Client: The target is the phage gp6-like head-tail connector protein from Endozoicomonas montiporae: MQFLTLDQIKQQLRIELDNTDEDSYLELIGSAAESAVESYLNRSLYADEVPDDDSTGLVIKNHIQMAMLLIVTDFHENRCDTAEQTERTVPPLAERLLSAHRIINL

The starting nanobody, numbered sequentially, is: QVQLQESGGGLVEAGGSLRLSCLGSGLLSNFNVIGWFRQAPGKEREFVASIGIAVGRTNYADSVKGRFTISRDNAKNTVYLQMSSLKPEDTAVYYCAGLIRGNRPVWGQGTQVTVSS

Predicted structure:
């Protein structure tokens, strides 16, 4: 993960910070949430500054990081679902936090 | 159901190089992320590297930064982990894993990497 930490994810999911039993799983869903936000925005995210060769990059903001955590929650809550779901990467509340930053290809 | 299969593990001397492959039975473009994890005997499974599918954003554990490179080849439906400057502490079973949104994580069966001093 580049923008989220395991501690942030554990706090979001109400997991004790010293509980490491699922760290690999949490890293995976955290990385997936970061990727889902970049996919939704159609932009690369950066911690500090956008490189000169990336005309559509975006420096991460707190509400974008909050959207990542909401997506982590969605992934975690659907962990036990038996229904196969594809193409649905952004829950409605996360979409509301992200939509103003989205670049739409036409 | 999509499955992942690792290959390319083996025995290598310290300072050597090895490339691991992760092949999907379905399209890798259906994943939000593909990653590599490893587990040494008596230790918990730990993160190694990941690649975001949409933008290709890579992420690495601090212990492998500058030595390992993750990449993908969509035409071959494969994700690679290029390992260089290998150390005995890199000895582990290496797993590839991915997450399709709304589904459980998909884990490969693992491939053994052994680095001799």
């Amino acid at each position: 993960m580049q923008f989220l930490t395991l501690d942030q994810i554990k706090q979001q999911l109400r997991i004790e910070l010293d509980n490491t039993d699922e760290d690999s799983y949490l890293e995976l869903i955290g990385s997936a949430a970061e990727s889902a936000v970049e996919s939704y925005l159609n932009r690369s995210l950066y911690a500090d500054e956008v490189p000169d060769d990336d005309s559509t990059g975006l420096v991460i903001k707190n509400h974008i990081q909050m959207a990542m955590l909401l997506i982590v929650t969605d992934f975690h809550e659907n962990r036990c679902d038996t229904a196969e779901q594809t193409e649905r990467t952004v829950p409605p509340l996360a979409e509301r936090l992200l939509s103003a930053h989205r670049i739409i290809n036409l | 159901q999509v499955q992942l299969q690792e290959s390319g593990g083996g025995l290598v001397e310290a300072g050597g190089s090895l490339r691991l492959s992760c092949l999907g039975s379905g399209l890798l473009s259906n994943f939000n992320v593909i990653g590599w994890f490893r587990q040494a005997p008596g230790k918990e499974r730990e993160f190694v590297a990941s690649i975001g599918i949409a933008v290709g954003r890579t992420n690495y554990a601090d212990s492998v930064k500058g030595r390992f490179t993750i990449s993908r080849d969509n035409a071959k439906n494969t994700v690679y982990l290029q390992m260089s400057s290998l150390k005995p502490e890199d000895t582990a079973v290496y797993y590839c894993a991915g997450l399709i949104r709304g589904n459980r994580p998909v884990w490969g069966q693992g491939t053994q990497v052994t680095v001799s001093s």

Consultant: Every structure and binding effect here is computed, not measured.

Client: What does R101Y/G102T do in CDR3?

Consultant: It is expected to hurt. Binder R101 hydrogen-bonds to the backbone of target R88. Tyrosine instead packs against target I71, F75, R88 and T89 and hydrogen-bonds to D74 and the T89 backbone. Binder T102 only grazes the target, and framework W107 leaves target S24. The richer contacts at 101 don't explain the setback.

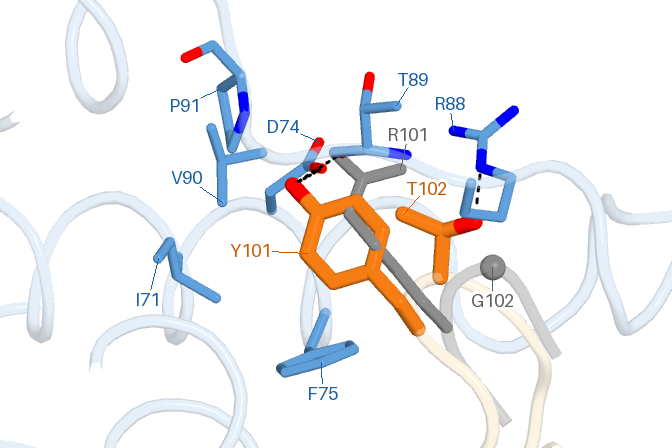
R101Y/G102T near target D74, F75, R88 and T89, with old side chains gray, new ones orange and target residues blue. These views use one predicted model apiece and draw its polar contacts as dashes; only those that persist from model to model count as bonds in the text.

Client: How about I53F/L99R?

Consultant: This mutant comes out far behind in the prediction, with no reliable pose. In CDR2, I53 only brushes target S35, while CDR3's L99 rests against target I29, A32 and F75. A charge plausibly suits that greasy patch poorly, though the phenylalanine may share the blame.

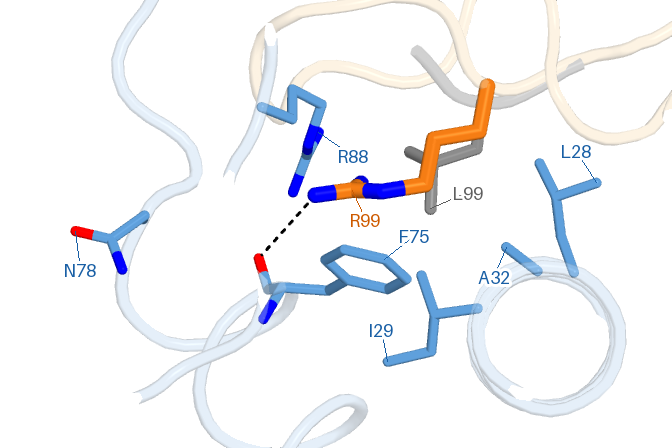
L99R beside target I29, A32 and F75.

Client: And R101M/G102L?

Consultant: It is expected to hurt badly, and no dependable complex emerges. Methionine cannot make arginine's side-chain hydrogen bond to target R88, and leucine adds bulk where glycine skims target F75. Either could matter.

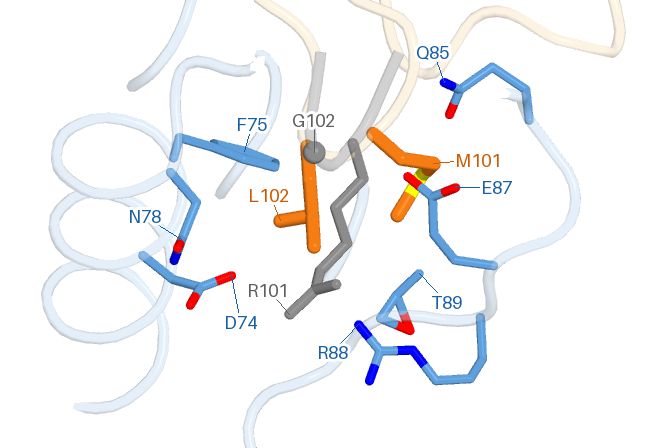
R101M/G102L near target F75, N78 and R88.

Client: What happens with N59V/G102D?

Consultant: The prediction is about level, so the starting design remains the incumbent. In CDR2, valine packs against target M1 and Q2 just as asparagine does, and binder D102 lightly touches the target's N78 to C80 loop. Binder N103 gains target F75, but binder R45 loses target S24, and binder E44 nears the like-charged target D23. These changes may cancel.

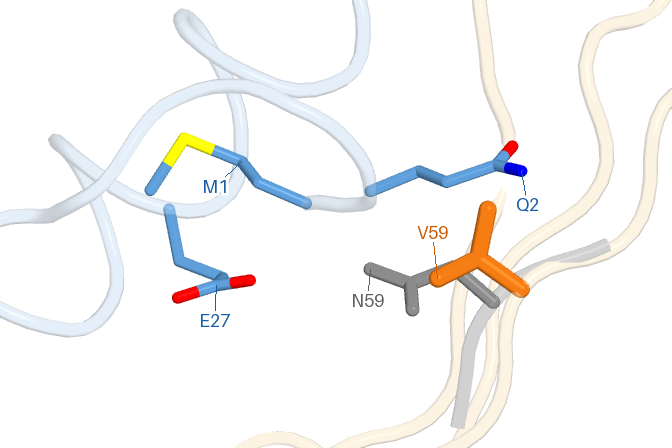
N59V beside target M1 and Q2.

Client: What about R57Y/N103H?

Consultant: The pair falls far behind in the prediction and has no credible pose. CDR2's R57 forms a salt bridge with target E38, packs against Q2 and hydrogen-bonds to the L45 backbone, whereas CDR3's N103 hardly reaches the target. Losing the charge pair is the likelier cause, but it isn't isolated.

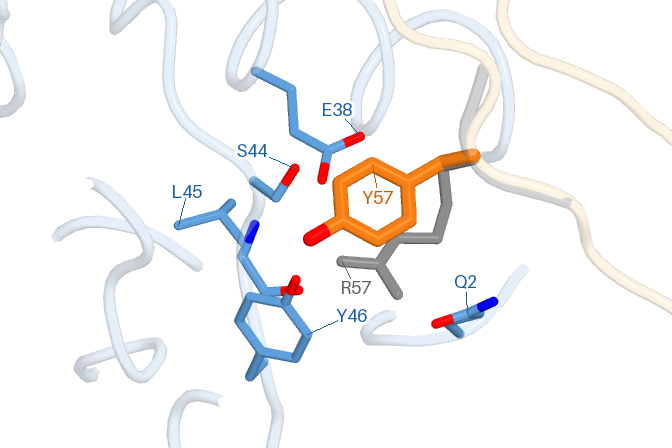
R57Y laid onto the incumbent's pose, near target Q2, E38 and L45.

Client: How does I34V/R101F fare?

Consultant: It comes out ahead in the prediction and becomes the incumbent. Position 34 in CDR1 has no steady target contact with either residue. Binder F101 trades a hydrogen bond for broad packing against target A36, I71, F75 and R88 through P91, and binder N32 also reaches target F75. The ring seems suited to this largely nonpolar surface, yet tyrosine packs similarly in a mutant that falls behind, so the partner substitutions may matter.

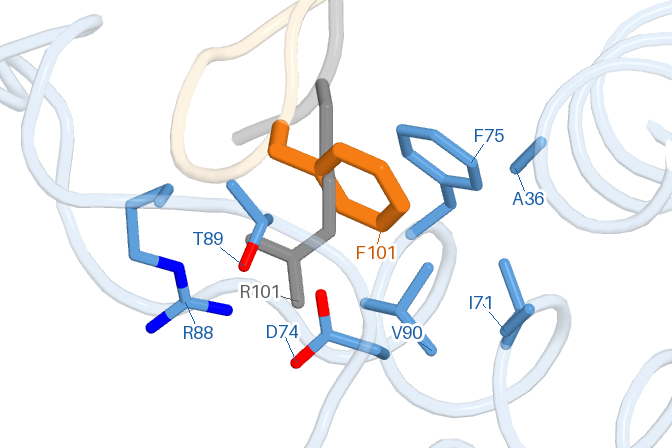
R101F among target A36, I71, F75, R88, T89 and V90.

Client: What does V33Y/T58N do to that design?

Consultant: It is expected to hurt severely, leaving the placement uncertain. CDR1's V33 sits against L28, S31 and A32 on a target helix, where tyrosine may be too large. CDR2's T58 bonds to target Q2 through its backbone, which asparagine could in principle do too.

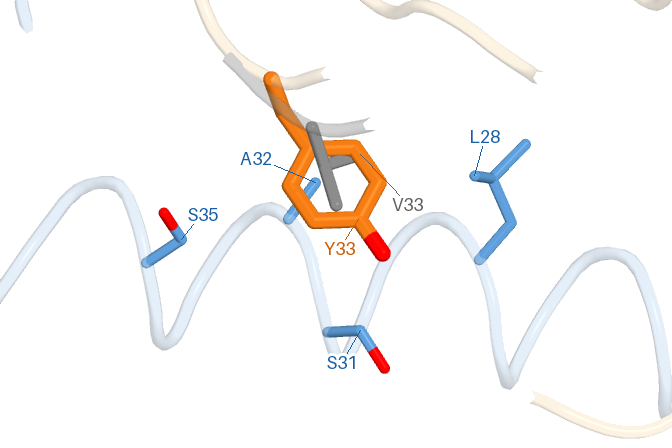
V33Y facing target L28, S31 and A32.

Client: And G52L/L99Y?

Consultant: The prediction puts it far behind, without a trustworthy pose. CDR2's G52 lies just off target S35, and binder L99 packs against target L28, I29 and F75. Both substitutions add bulk facing the same helix, so crowding is a reasonable guess.

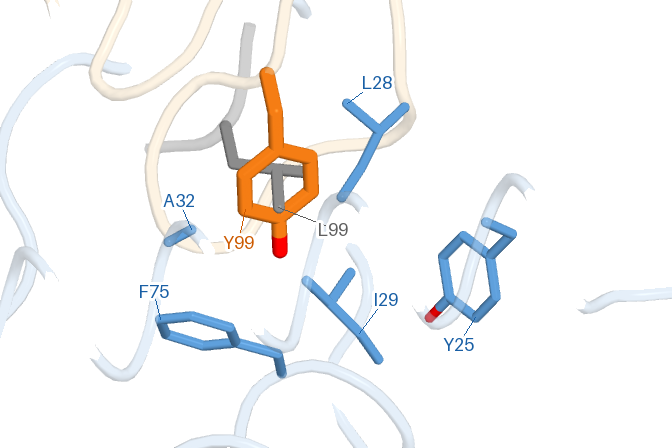
L99Y near target L28, I29 and F75.

Client: What about G102S alone?

Consultant: It is expected to hurt a great deal. Glycine only skims target N78 and R88. Serine packs against target F75, but binder N32 loses that residue and framework F47 loses target S24. Glycine's flexibility may help the loop settle, although the level result with N59V/G102D suggests that this depends on context.

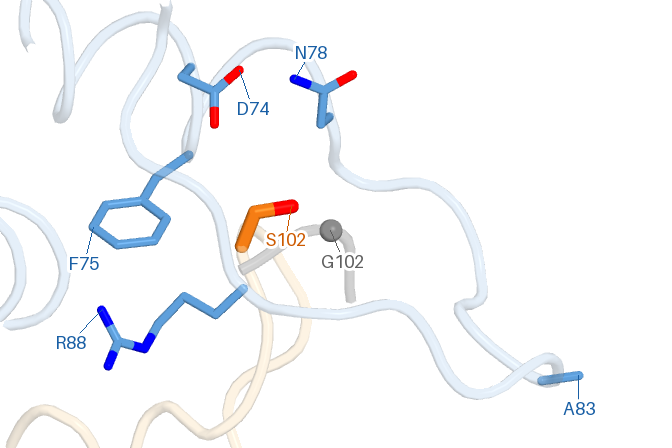
G102S near target F75, N78 and R88.

Client: How does I53E/L99I do?

Consultant: This one comes out behind in the prediction. Binder E53 goes beyond isoleucine's light touch, hydrogen-bonding to target S39 and, through its backbone, to S35. Binder I99 keeps leucine's partners and adds target A32, while binder S50 loses its hydrogen bond to target S31. The contacts give no clear reason, though stripping water from a glutamate can cost more than its bonds repay.

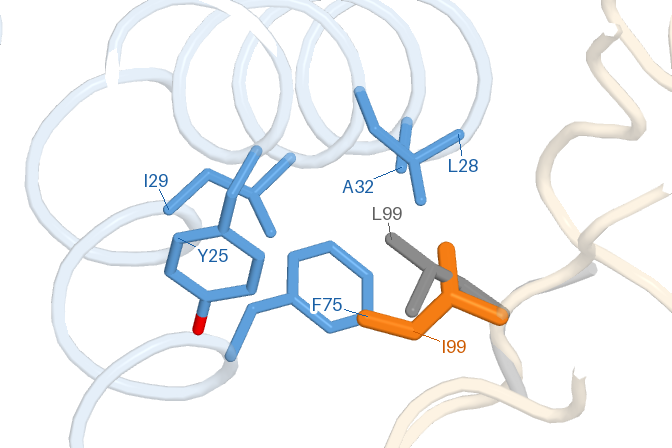
L99I against target L28, I29, A32 and F75.

Client: What does N32R do in CDR1?

Consultant: It is expected to help, and it joins the incumbent. Arginine packs against target A32 and F75, as asparagine does, but the pose shifts. Binder G102 gains a backbone-to-backbone hydrogen bond with target C80 and binder F37 packs against target E27, while binder R45 and F47 lose their bonds to target S24. The benefit probably comes from this repositioning, since the arginine forms no salt bridge.

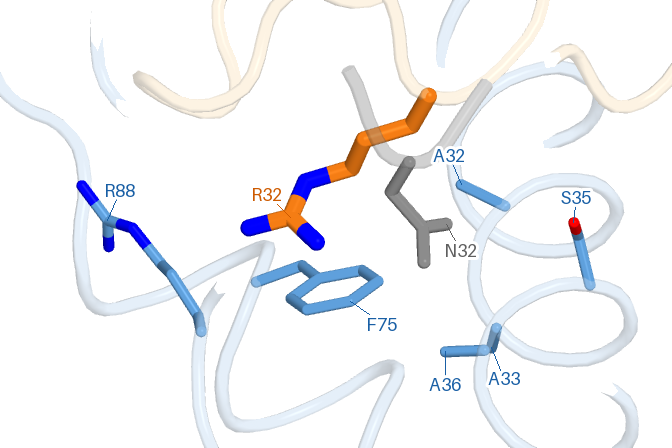
N32R beside target A32 and F75.

Client: And F101R/R104Q in CDR3?

Consultant: The mutant comes out ahead in the prediction, and both substitutions carry forward. In the shifted pose, binder F101 lies against target Q85, T86 and E87, and the restored arginine merely brushes A83 and Q85. Binder Q104 exchanges a salt bridge with target D81 for packing against R79, and binder N30 gains target A83. Polar surroundings may no longer reward a ring at 101, and glutamine may sit more easily beside positive R79, but the effects can't be separated.

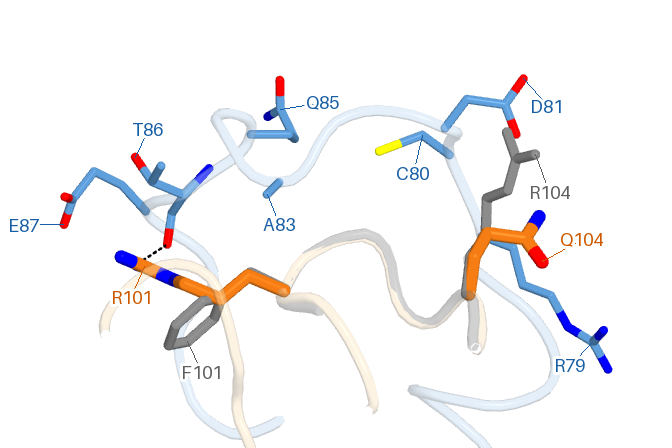
F101R/R104Q near target R79, D81, A83 and Q85.

Client: What about L99Y by itself?

Consultant: It is expected to hurt heavily. Leucine now packs against target Y25, L28 and I29, whereas tyrosine meets I29, A32 and F75. Binder R101 gains a salt bridge with target D74, but the backbone bonds from binder G102 to target C80 and from binder N103 to target Y25 disappear. The larger ring appears to push CDR3 out of place.

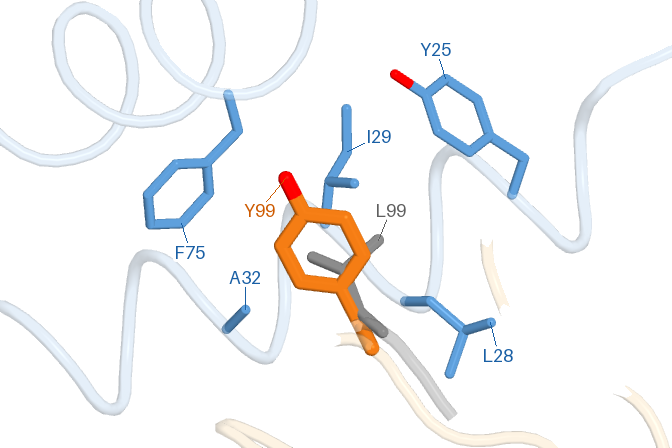
L99Y among target Y25, L28, I29, A32 and F75.

Client: How does R57I fare?

Consultant: It lands far behind in the prediction, with no convincing pose. Binder R57 hydrogen-bonds to target Q2, packs against F3 and pairs with E38. Isoleucine offers neither charge nor a side-chain hydrogen bond, which suggests that these polar links anchor CDR2.

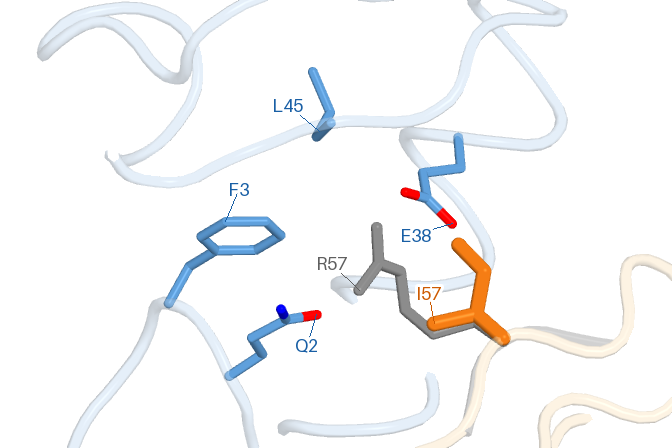
R57I laid onto the incumbent's pose, near target Q2, F3 and E38.

Client: And N103L?

Consultant: This substitution is expected to hurt sharply. Binder N103 now hydrogen-bonds to the backbones of target F75 and N78, packs against F75 and R79, and reaches Y25 through its own backbone. Leucine is similar in size but only grazes target N78 and R79, so the amide is probably what holds this stretch in place.

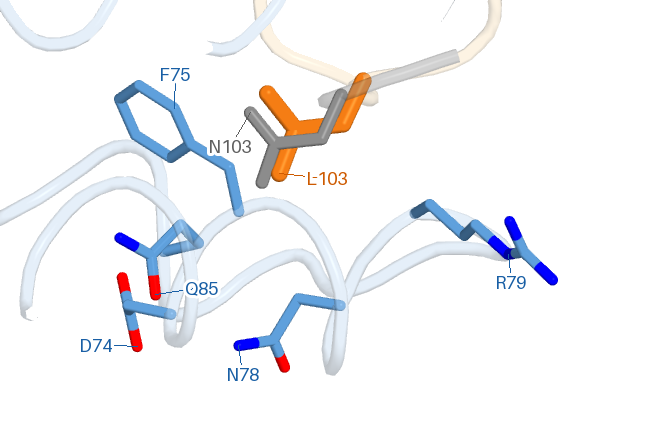
N103L near target F75, N78 and R79.

Client: What happens with R57K/G102L?

Consultant: It comes out behind in the prediction. Lysine keeps the links to target Q2 and E38 and bonds to the L45 backbone, but gives up packing against F3. Binder L102 loses the backbone bond to target C80, and binder L99 slips off target Y25 and L28. The retained charge may explain why the pose survives, and the disturbed CDR3 why the mutant still trails.

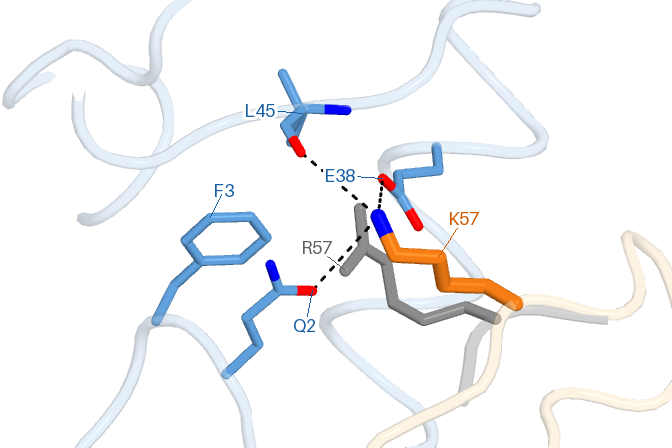
R57K near target Q2, F3, E38 and L45.

Client: What about G52D/N103D?

Consultant: The prediction leaves it far behind. Binder D52 turns a light touch on target S35 into packing and a hydrogen bond, but binder R57 loses target Q2 and F3. Binder D103 replaces asparagine's network with backbone pairing to target R79. Aspartate's side chain cannot donate hydrogen bonds to backbone carbonyls, which may contribute, though neither substitution is isolated.

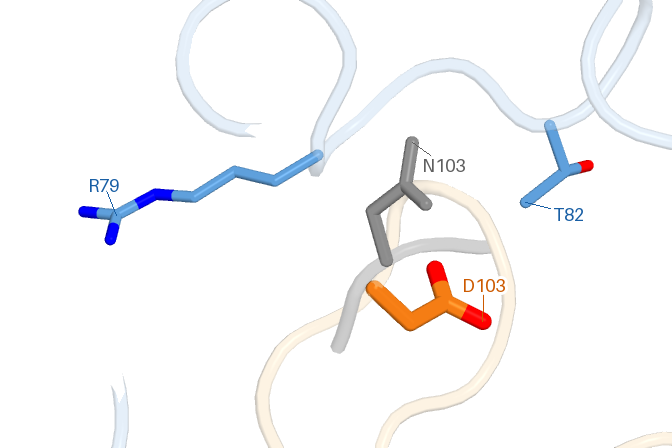
N103D near target R79 and T82, with the incumbent laid onto the mutant's pose.

Client: Which design is best overall?

Consultant: The incumbent carrying N32R/I34V/R104Q, with position 101 back to arginine. It comes out far ahead of the start in the prediction, with a confidently modelled interface. Its sequence is: QVQLQESGGGLVEAGGSLRLSCLGSGLLSNFRVVGWFRQAPGKEREFVASIGIAVGRTNYADSVKGRFTISRDNAKNTVYLQMSSLKPEDTAVYYCAGLIRGNQPVWGQGTQVTVSS

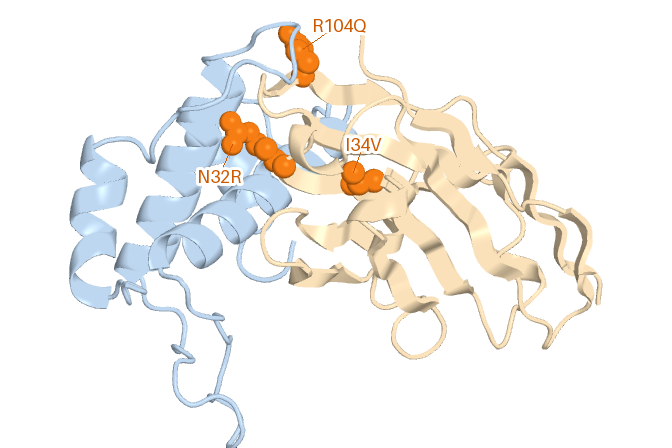
The whole final complex, with the target pale blue, the binder pale orange and side chains that differ from the start as orange spheres.

Client: So what does this target want from a binder?

Consultant: The predictions favor compact nonpolar side chains against the target's helix from S24 to A32, namely binder V33 and L99, flanked by framework F37, F47 and W107 and by P105 in CDR3. They favor arginine at binder 57 to engage target E38 and Q2, and arginine at 32 against target A32 and F75. For the target's F75 to C80 stretch, they favor glycine at binder 102 and asparagine's amide at 103, with glutamine at 104 as part of an improving pair. The preference at 101 seems to follow the pose.

They argue against a bulky ring at binder 99, losing the charge at 57, and replacing G102 or N103 in the final pose. Larger residues at 33, 52 and 53 are also suspect, though they appear only in pairs. Extra local contacts are not expected to help when they cost the binder its hold elsewhere.